User: What chemical problem does the BMC domain of the Synechococcus carboxysome assembly protein CcmO pose for an 84-residue minibinder?

Target: AIGLIETNGFPALVGAADAMLKSANVKLICYEKTGSGLCTAIVQGTVSNVTVAVEAGMYAAERIGQLNAIMVIPRPLDDLMDSLP

Starting binder: SLSYAEKRRKAVIIMRKIAKVLAKVLAEHLGEPREVTVELEAPPNEEGYAAVLHMVRTLLKYVGISEKEINKVIKIAKEIIKNN

Computed backbone of the complex, before any changes:
Amino acid sequence: AIGLIETNGFPALVGAADAMLKSANVKLICYEKTGSGLCTAIVQGTVSNVTVAVEAGMYAAERIGQLNAIMVIPRPLDDLMDSLP
Amino acid sequence: SLSYAEKRRKAVIIMRKIAKVLAKVLAEHLGEPREVTVELEAPPNEEGYAAVLHMVRTLLKYVGISEKEINKVIKIAKEIIKNN
């Protein structure tokens, strides 16, 4: 499974990413930030681990700044995960 | 003028339509006829819609979809937002 969190501002993204990594066995695949302040992080793991991680990340982002959106792709991503760098 | 509940209902419809487009694009990229499920959540406002568009672009770039195809997907998503 893959989970994405987008925040307004990098501090909220860093906090969300930290919470995701600490809450469940997930791997931070990448992050991206724009000049407009939109920041996205992508994590990978099992469906249950990604669900727990994204939930913890949402909580952290809301405390630190502004949570804008989330995306979860629970399945079928085994082949997609294998094709990611 | 629109109530929050009405804005939320429209956003649910918009997110579901965008998720279906994204799921189809991802399924085609994988090269197999299988269903991909996508779950999207965002507040029913311009910032939430902008965030969804940015997340879609970020994901499609990461999985290696061409910029030309990404721009086509983003255009469709923007039309969904505008027309609902």

Advisor: The site mixes hydrophobic and acidic side chains across a beta sheet and the neighbouring helices and loops. A binder has to cover the greasy surface without leaving buried polar groups short of partners. All structures and outcomes here are computed predictions, untested by experiment. Each trial is compared with the parent, the best design so far.

User: What do H54Y and M55L do to the binder?

Advisor: Predicted binding is greatly reduced. In the binder's second helix, His54 hydrogen-bonds to target Glu6 and Thr40, while Met55 lies against target Leu4, Glu6, Ala69, Ile70 and Met71. The variant cannot be placed reliably. Tyrosine may be too bulky, but the trial does not separate the edits.

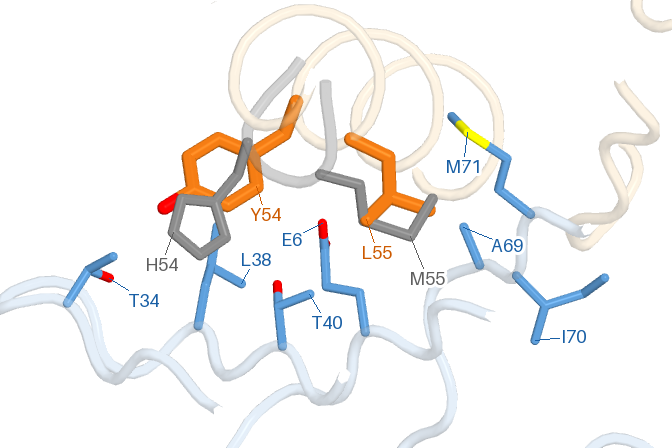
M55L and H54Y near target Glu6, Thr40 and Met71, with old side chains gray, new ones orange and target residues blue. Here and below, any dashes link polar atoms that lie close in one sampled model; the discussion ignores those that don't recur across predictions.

User: And V38I with E41H?

Advisor: The pair comes out behind in the prediction. On the binder's strand, Ile38 keeps valine's contact with target Met71 and adds Ile73. In the following loop, His41 retains glutamate's packing and backbone hydrogen bond with target Ile70. These contacts do not explain the setback.

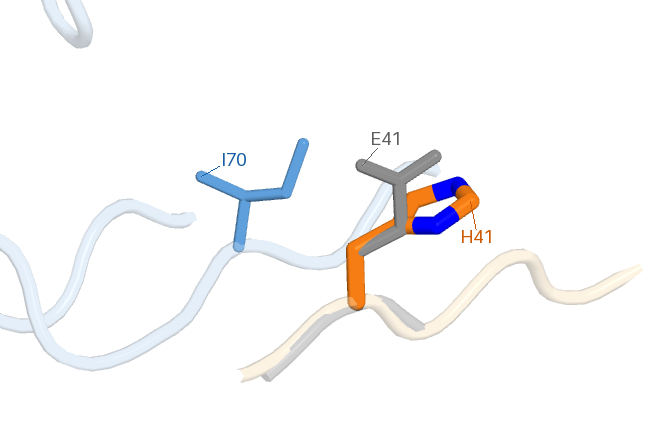
E41H beside target Ile70.

User: What about E47D and A51N?

Advisor: They are strongly disfavored by the calculation. In the parent's second helix, Glu47 hydrogen-bonds to target Gln66, and Ala51 fits against target Glu6 and Asn68. No dependable complex emerges after the edits. Aspartate may fall short of its partner, or asparagine may crowd the sheet.

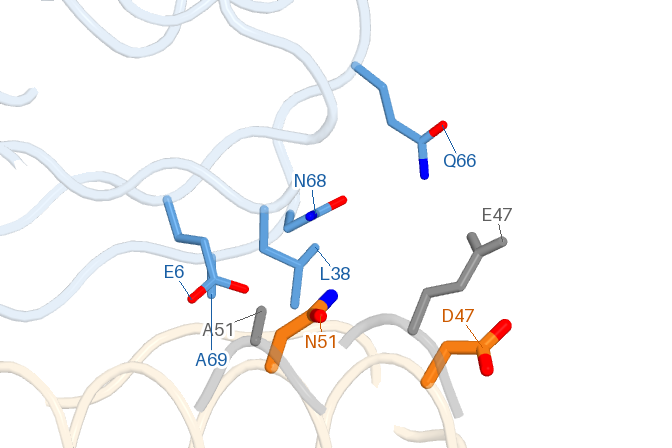
A51N and E47D with target Glu6, Gln66 and Asn68.

User: How does E32K fare?

Advisor: It is computed to be unfavorable. Binder Glu32, in a loop, sits near the like-charged target Asp79, whereas lysine touches target Leu77. Easing that repulsion looks useful, but binder His54 and Thr58 both lose interactions with target Thr40, which may outweigh it.

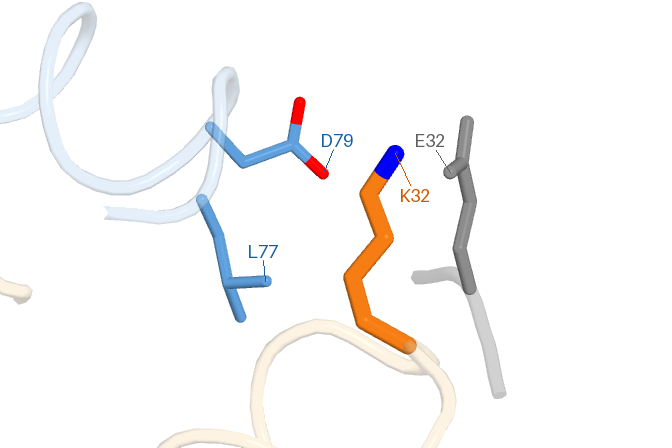
E32K with target Leu77 and Asp79.

User: What happens with M55R?

Advisor: It is predicted to be severely damaging. Binder Met55 occupies a largely hydrophobic patch, and with arginine the binder finds no convincing placement. Burying a long, charged side chain probably costs more than nearby target Glu6 can repay.

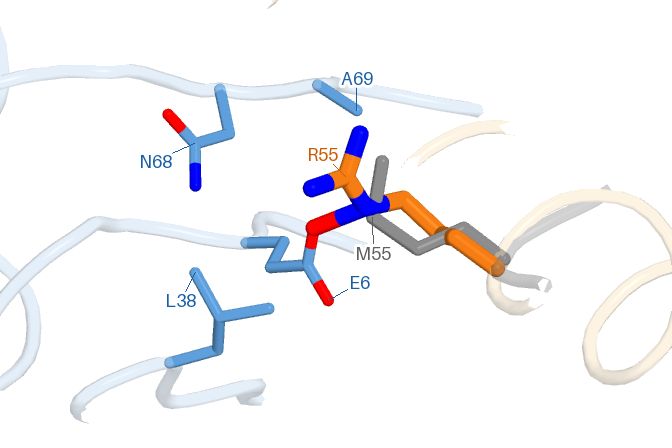
M55R near target Glu6, Leu38, Asn68 and Ala69, with the old binder laid onto the new pose.

User: And E32R with H54T?

Advisor: This variant falls far behind in the prediction. Its position is too uncertain for new contacts to be read. Threonine likely cannot reach target Glu6 and Thr40 as histidine does, though the loop arginine may contribute, since lysine there is also disfavored.

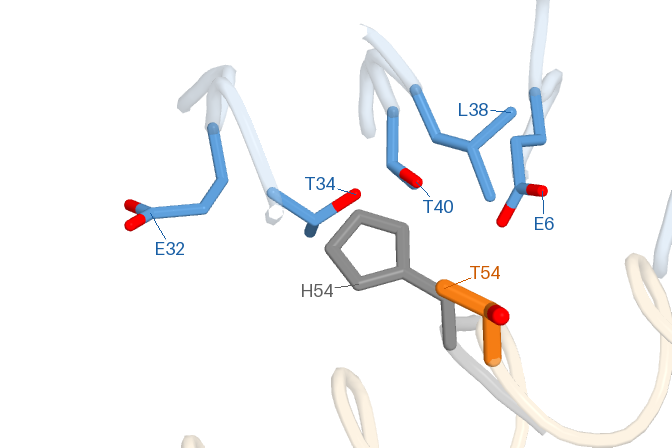
H54T among target Glu6, Thr34, Leu38 and Thr40.

User: What about M55L with T58I?

Advisor: Predicted binding is greatly improved, and this design replaces the starting one as the parent. Binder Leu55 keeps methionine's neighbours, adding contact with target Thr40 and a backbone hydrogen bond to target Glu6. One helical turn away, Ile58 still rests against target Glu32 and Thr40 but gives up threonine's hydrogen bond to that glutamate.

The binder's strand also changes register: its Thr37 now pairs with target Val72, and its Glu39 moves from Val72 to Ile70. That rearrangement may underlie the gain, which cannot be assigned to either edit alone.

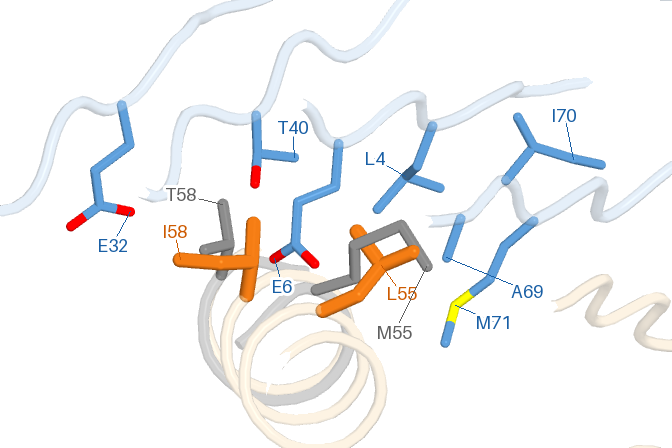
M55L and T58I with target Leu4, Glu6, Glu32, Thr40 and Met71.

User: How do E35P and I58H do?

Advisor: The calculation strongly disfavors them. In the parent, loop residue Glu35 touches target Pro74, and Ile58 covers target Glu32 and Thr40. The variant has no trustworthy arrangement. Proline could distort the loop, or histidine could overfill its site.

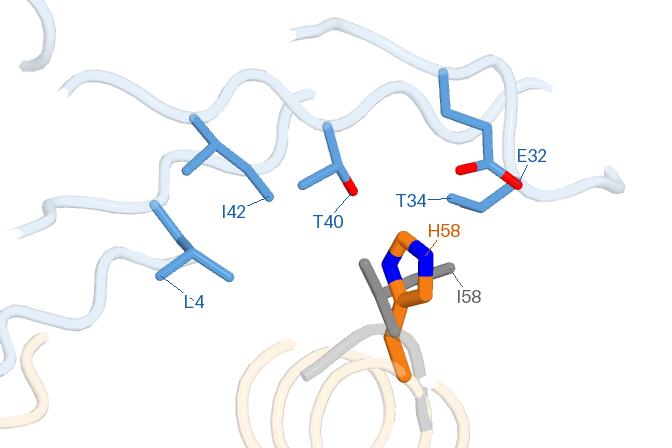
I58H with target Leu4, Glu32, Thr40 and Ile42.

User: And R9K with H54N?

Advisor: They are computed to be highly unfavorable. Binder position 9, in the first helix, makes no lasting target contact with either side chain. Asn54 only grazes target Glu6 and Leu38, losing histidine's hydrogen bond, and the strand pairing slips. The histidine edit is the likelier cause, although it is not isolated.

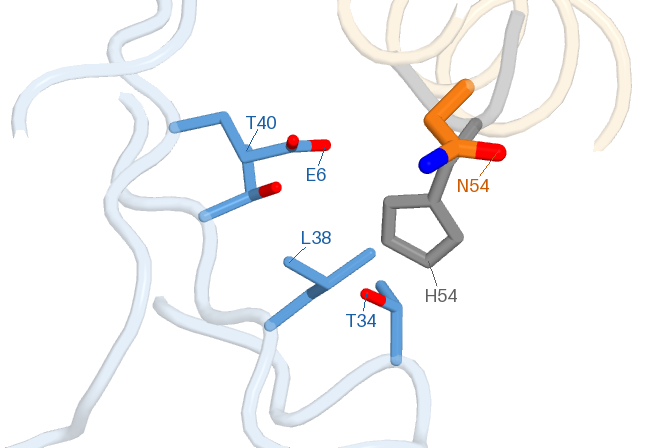
H54N with target Glu6, Thr34, Leu38 and Thr40.

User: What do E41H and I58T give?

Advisor: They come out ahead in the prediction, and both carry forward. In this parent, binder Glu41 lies near target Glu62. Histidine removes that like-charge pairing while keeping contact with target Leu67 and a backbone hydrogen bond to Asn68. Position 41 has different neighbours in the starting register, which may be why E41H fares differently alongside V38I. Binder Thr58 also regains its hydrogen bond to target Glu32, so either edit could be responsible.

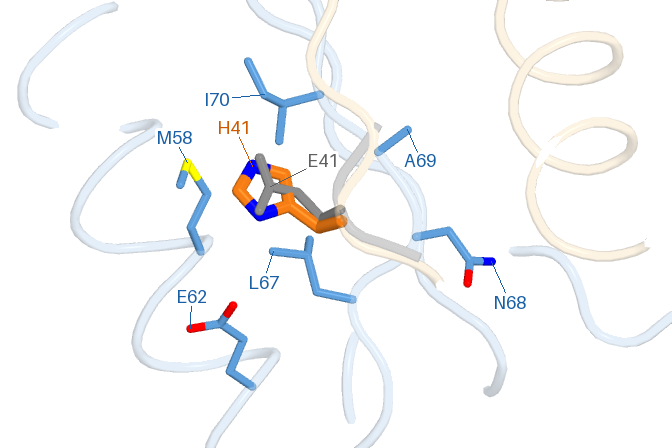
E41H with target Met58, Glu62, Leu67 and Asn68.

User: What about E32V and L55M?

Advisor: Together they are predicted to be very damaging. Binder residue 32 trades target Leu77 for Leu80, and Met55 lacks leucine's contact with target Thr40 and hydrogen bond to Glu6. The strand slides back toward its starting register. Valine may pull the loop toward a different hydrophobic partner, though the edits are confounded.

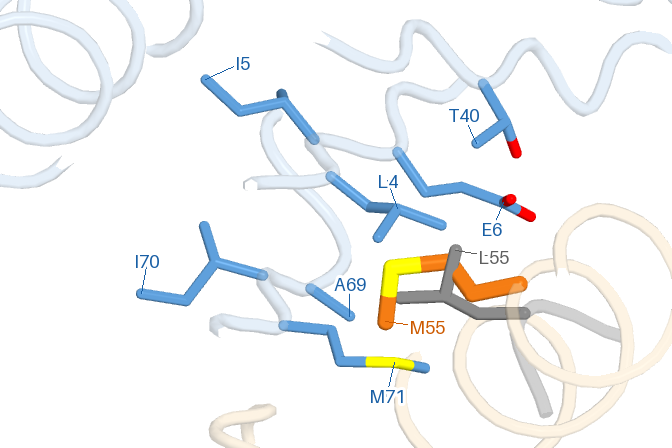
L55M with target Leu4, Glu6, Thr40 and Met71.

User: And H41L with Y62L?

Advisor: Predicted binding is sharply reduced. Binder Leu41 bonds to the backbone of target Ile70 instead of Asn68. In the second helix, Tyr62 spans target Ile2, Ile29 and Ile42, whereas leucine meets target Leu84 as the binder moves. Losing the broad aromatic ring, the histidine or both may unsettle the fit.

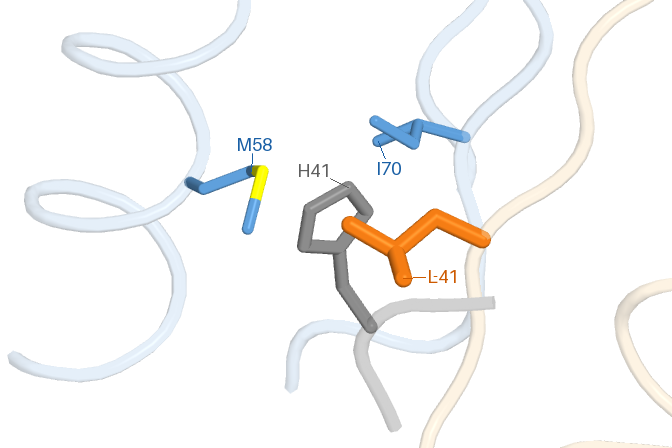
H41L near target Met58 and Ile70, with the old binder laid onto the new pose.

User: What does R34A do?

Advisor: It is slightly favored by the calculation and joins the parent. Binder Arg34, in a loop, forms a salt bridge with target Asp79 in the starting design, but by now only brushes target Pro76 and Leu77. Alanine makes no consistent contact. Trimming a flexible, underused side chain may help, though the contacts offer no clear reason.

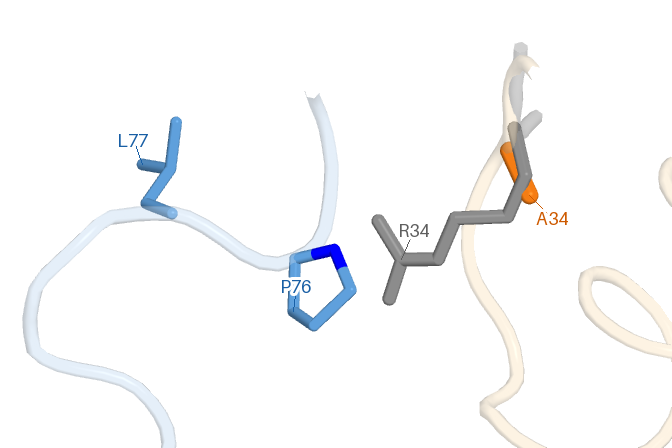
R34A near target Pro76 and Leu77.

User: And L55M by itself?

Advisor: It comes out slightly ahead in the prediction and is kept. Methionine again forgoes the contact with target Thr40 and the hydrogen bond to Glu6, but the strand register holds, and binder Glu35 gains a backbone hydrogen bond to target Arg75. This suggests that E32V drives the earlier pair's loss, although the parents differ by R34A.

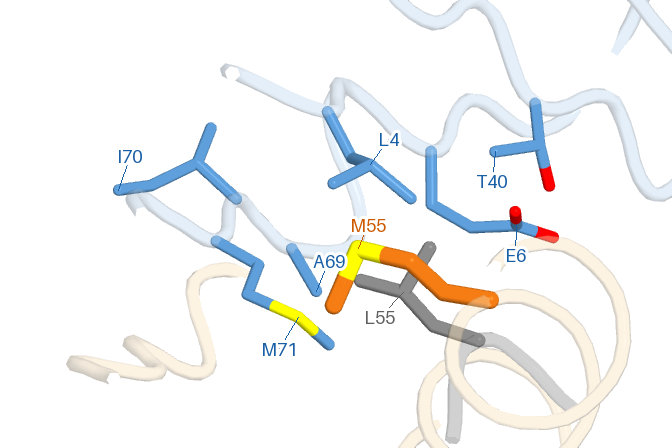
L55M with target Leu4, Glu6, Thr40, Ala69 and Met71.

User: Which design is best overall?

Advisor: The one just described: SLSYAEKRRKAVIIMRKIAKVLAKVLAEHLGEPAEVTVELHAPPNEEGYAAVLHMVRTLLKYVGISEKEINKVIKIAKEIIKNN

Its modelled interface is confident, and its predicted binding is far better than at the start. Only R34A and E41H remain, since positions 55 and 58 return to their original residues while the altered strand register persists.

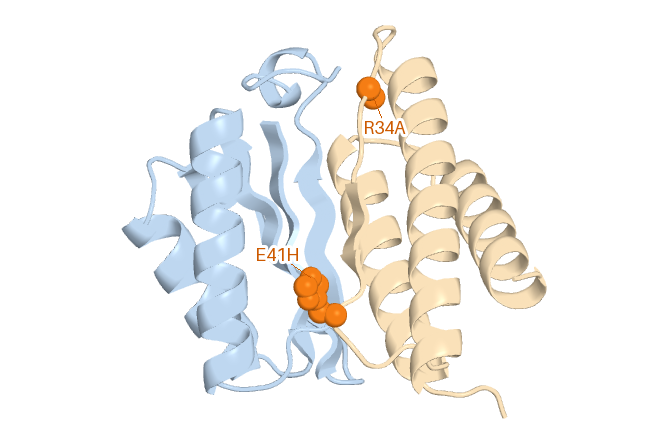
The whole final complex, with the target pale blue, the binder pale orange and side chains that differ from the start as orange spheres.

User: So what does this target want from a binder?

Advisor: The predictions favor a helix lying across the sheet and a strand pairing along its edge, with binder Thr37, Glu39 and His41 bonded to the backbone of target Val72, Ile70 and Asn68, respectively. In that register, histidine appears to suit position 41 better than an acid near target Glu62.

On the binder's helix, they favor His54 for hydrogen bonds to target Glu6 and Thr40. Every replacement falls far behind, though always alongside another edit. Position 55 suits hydrophobic methionine or leucine. Position 58 suits a compact, branched threonine or isoleucine, with threonine joining binder Lys61 in engaging target Glu32. The best design also keeps a small Ala51 against target Asn68 and an aromatic Tyr62 over target Ile29 and Ile42, while binder position 34 needs no long side chain.

The predictions argue most directly against arginine at binder position 55 and lysine at 32. The paired edits add caution about other replacements at 32, histidine at 58, and changes that undo the favored strand pairing.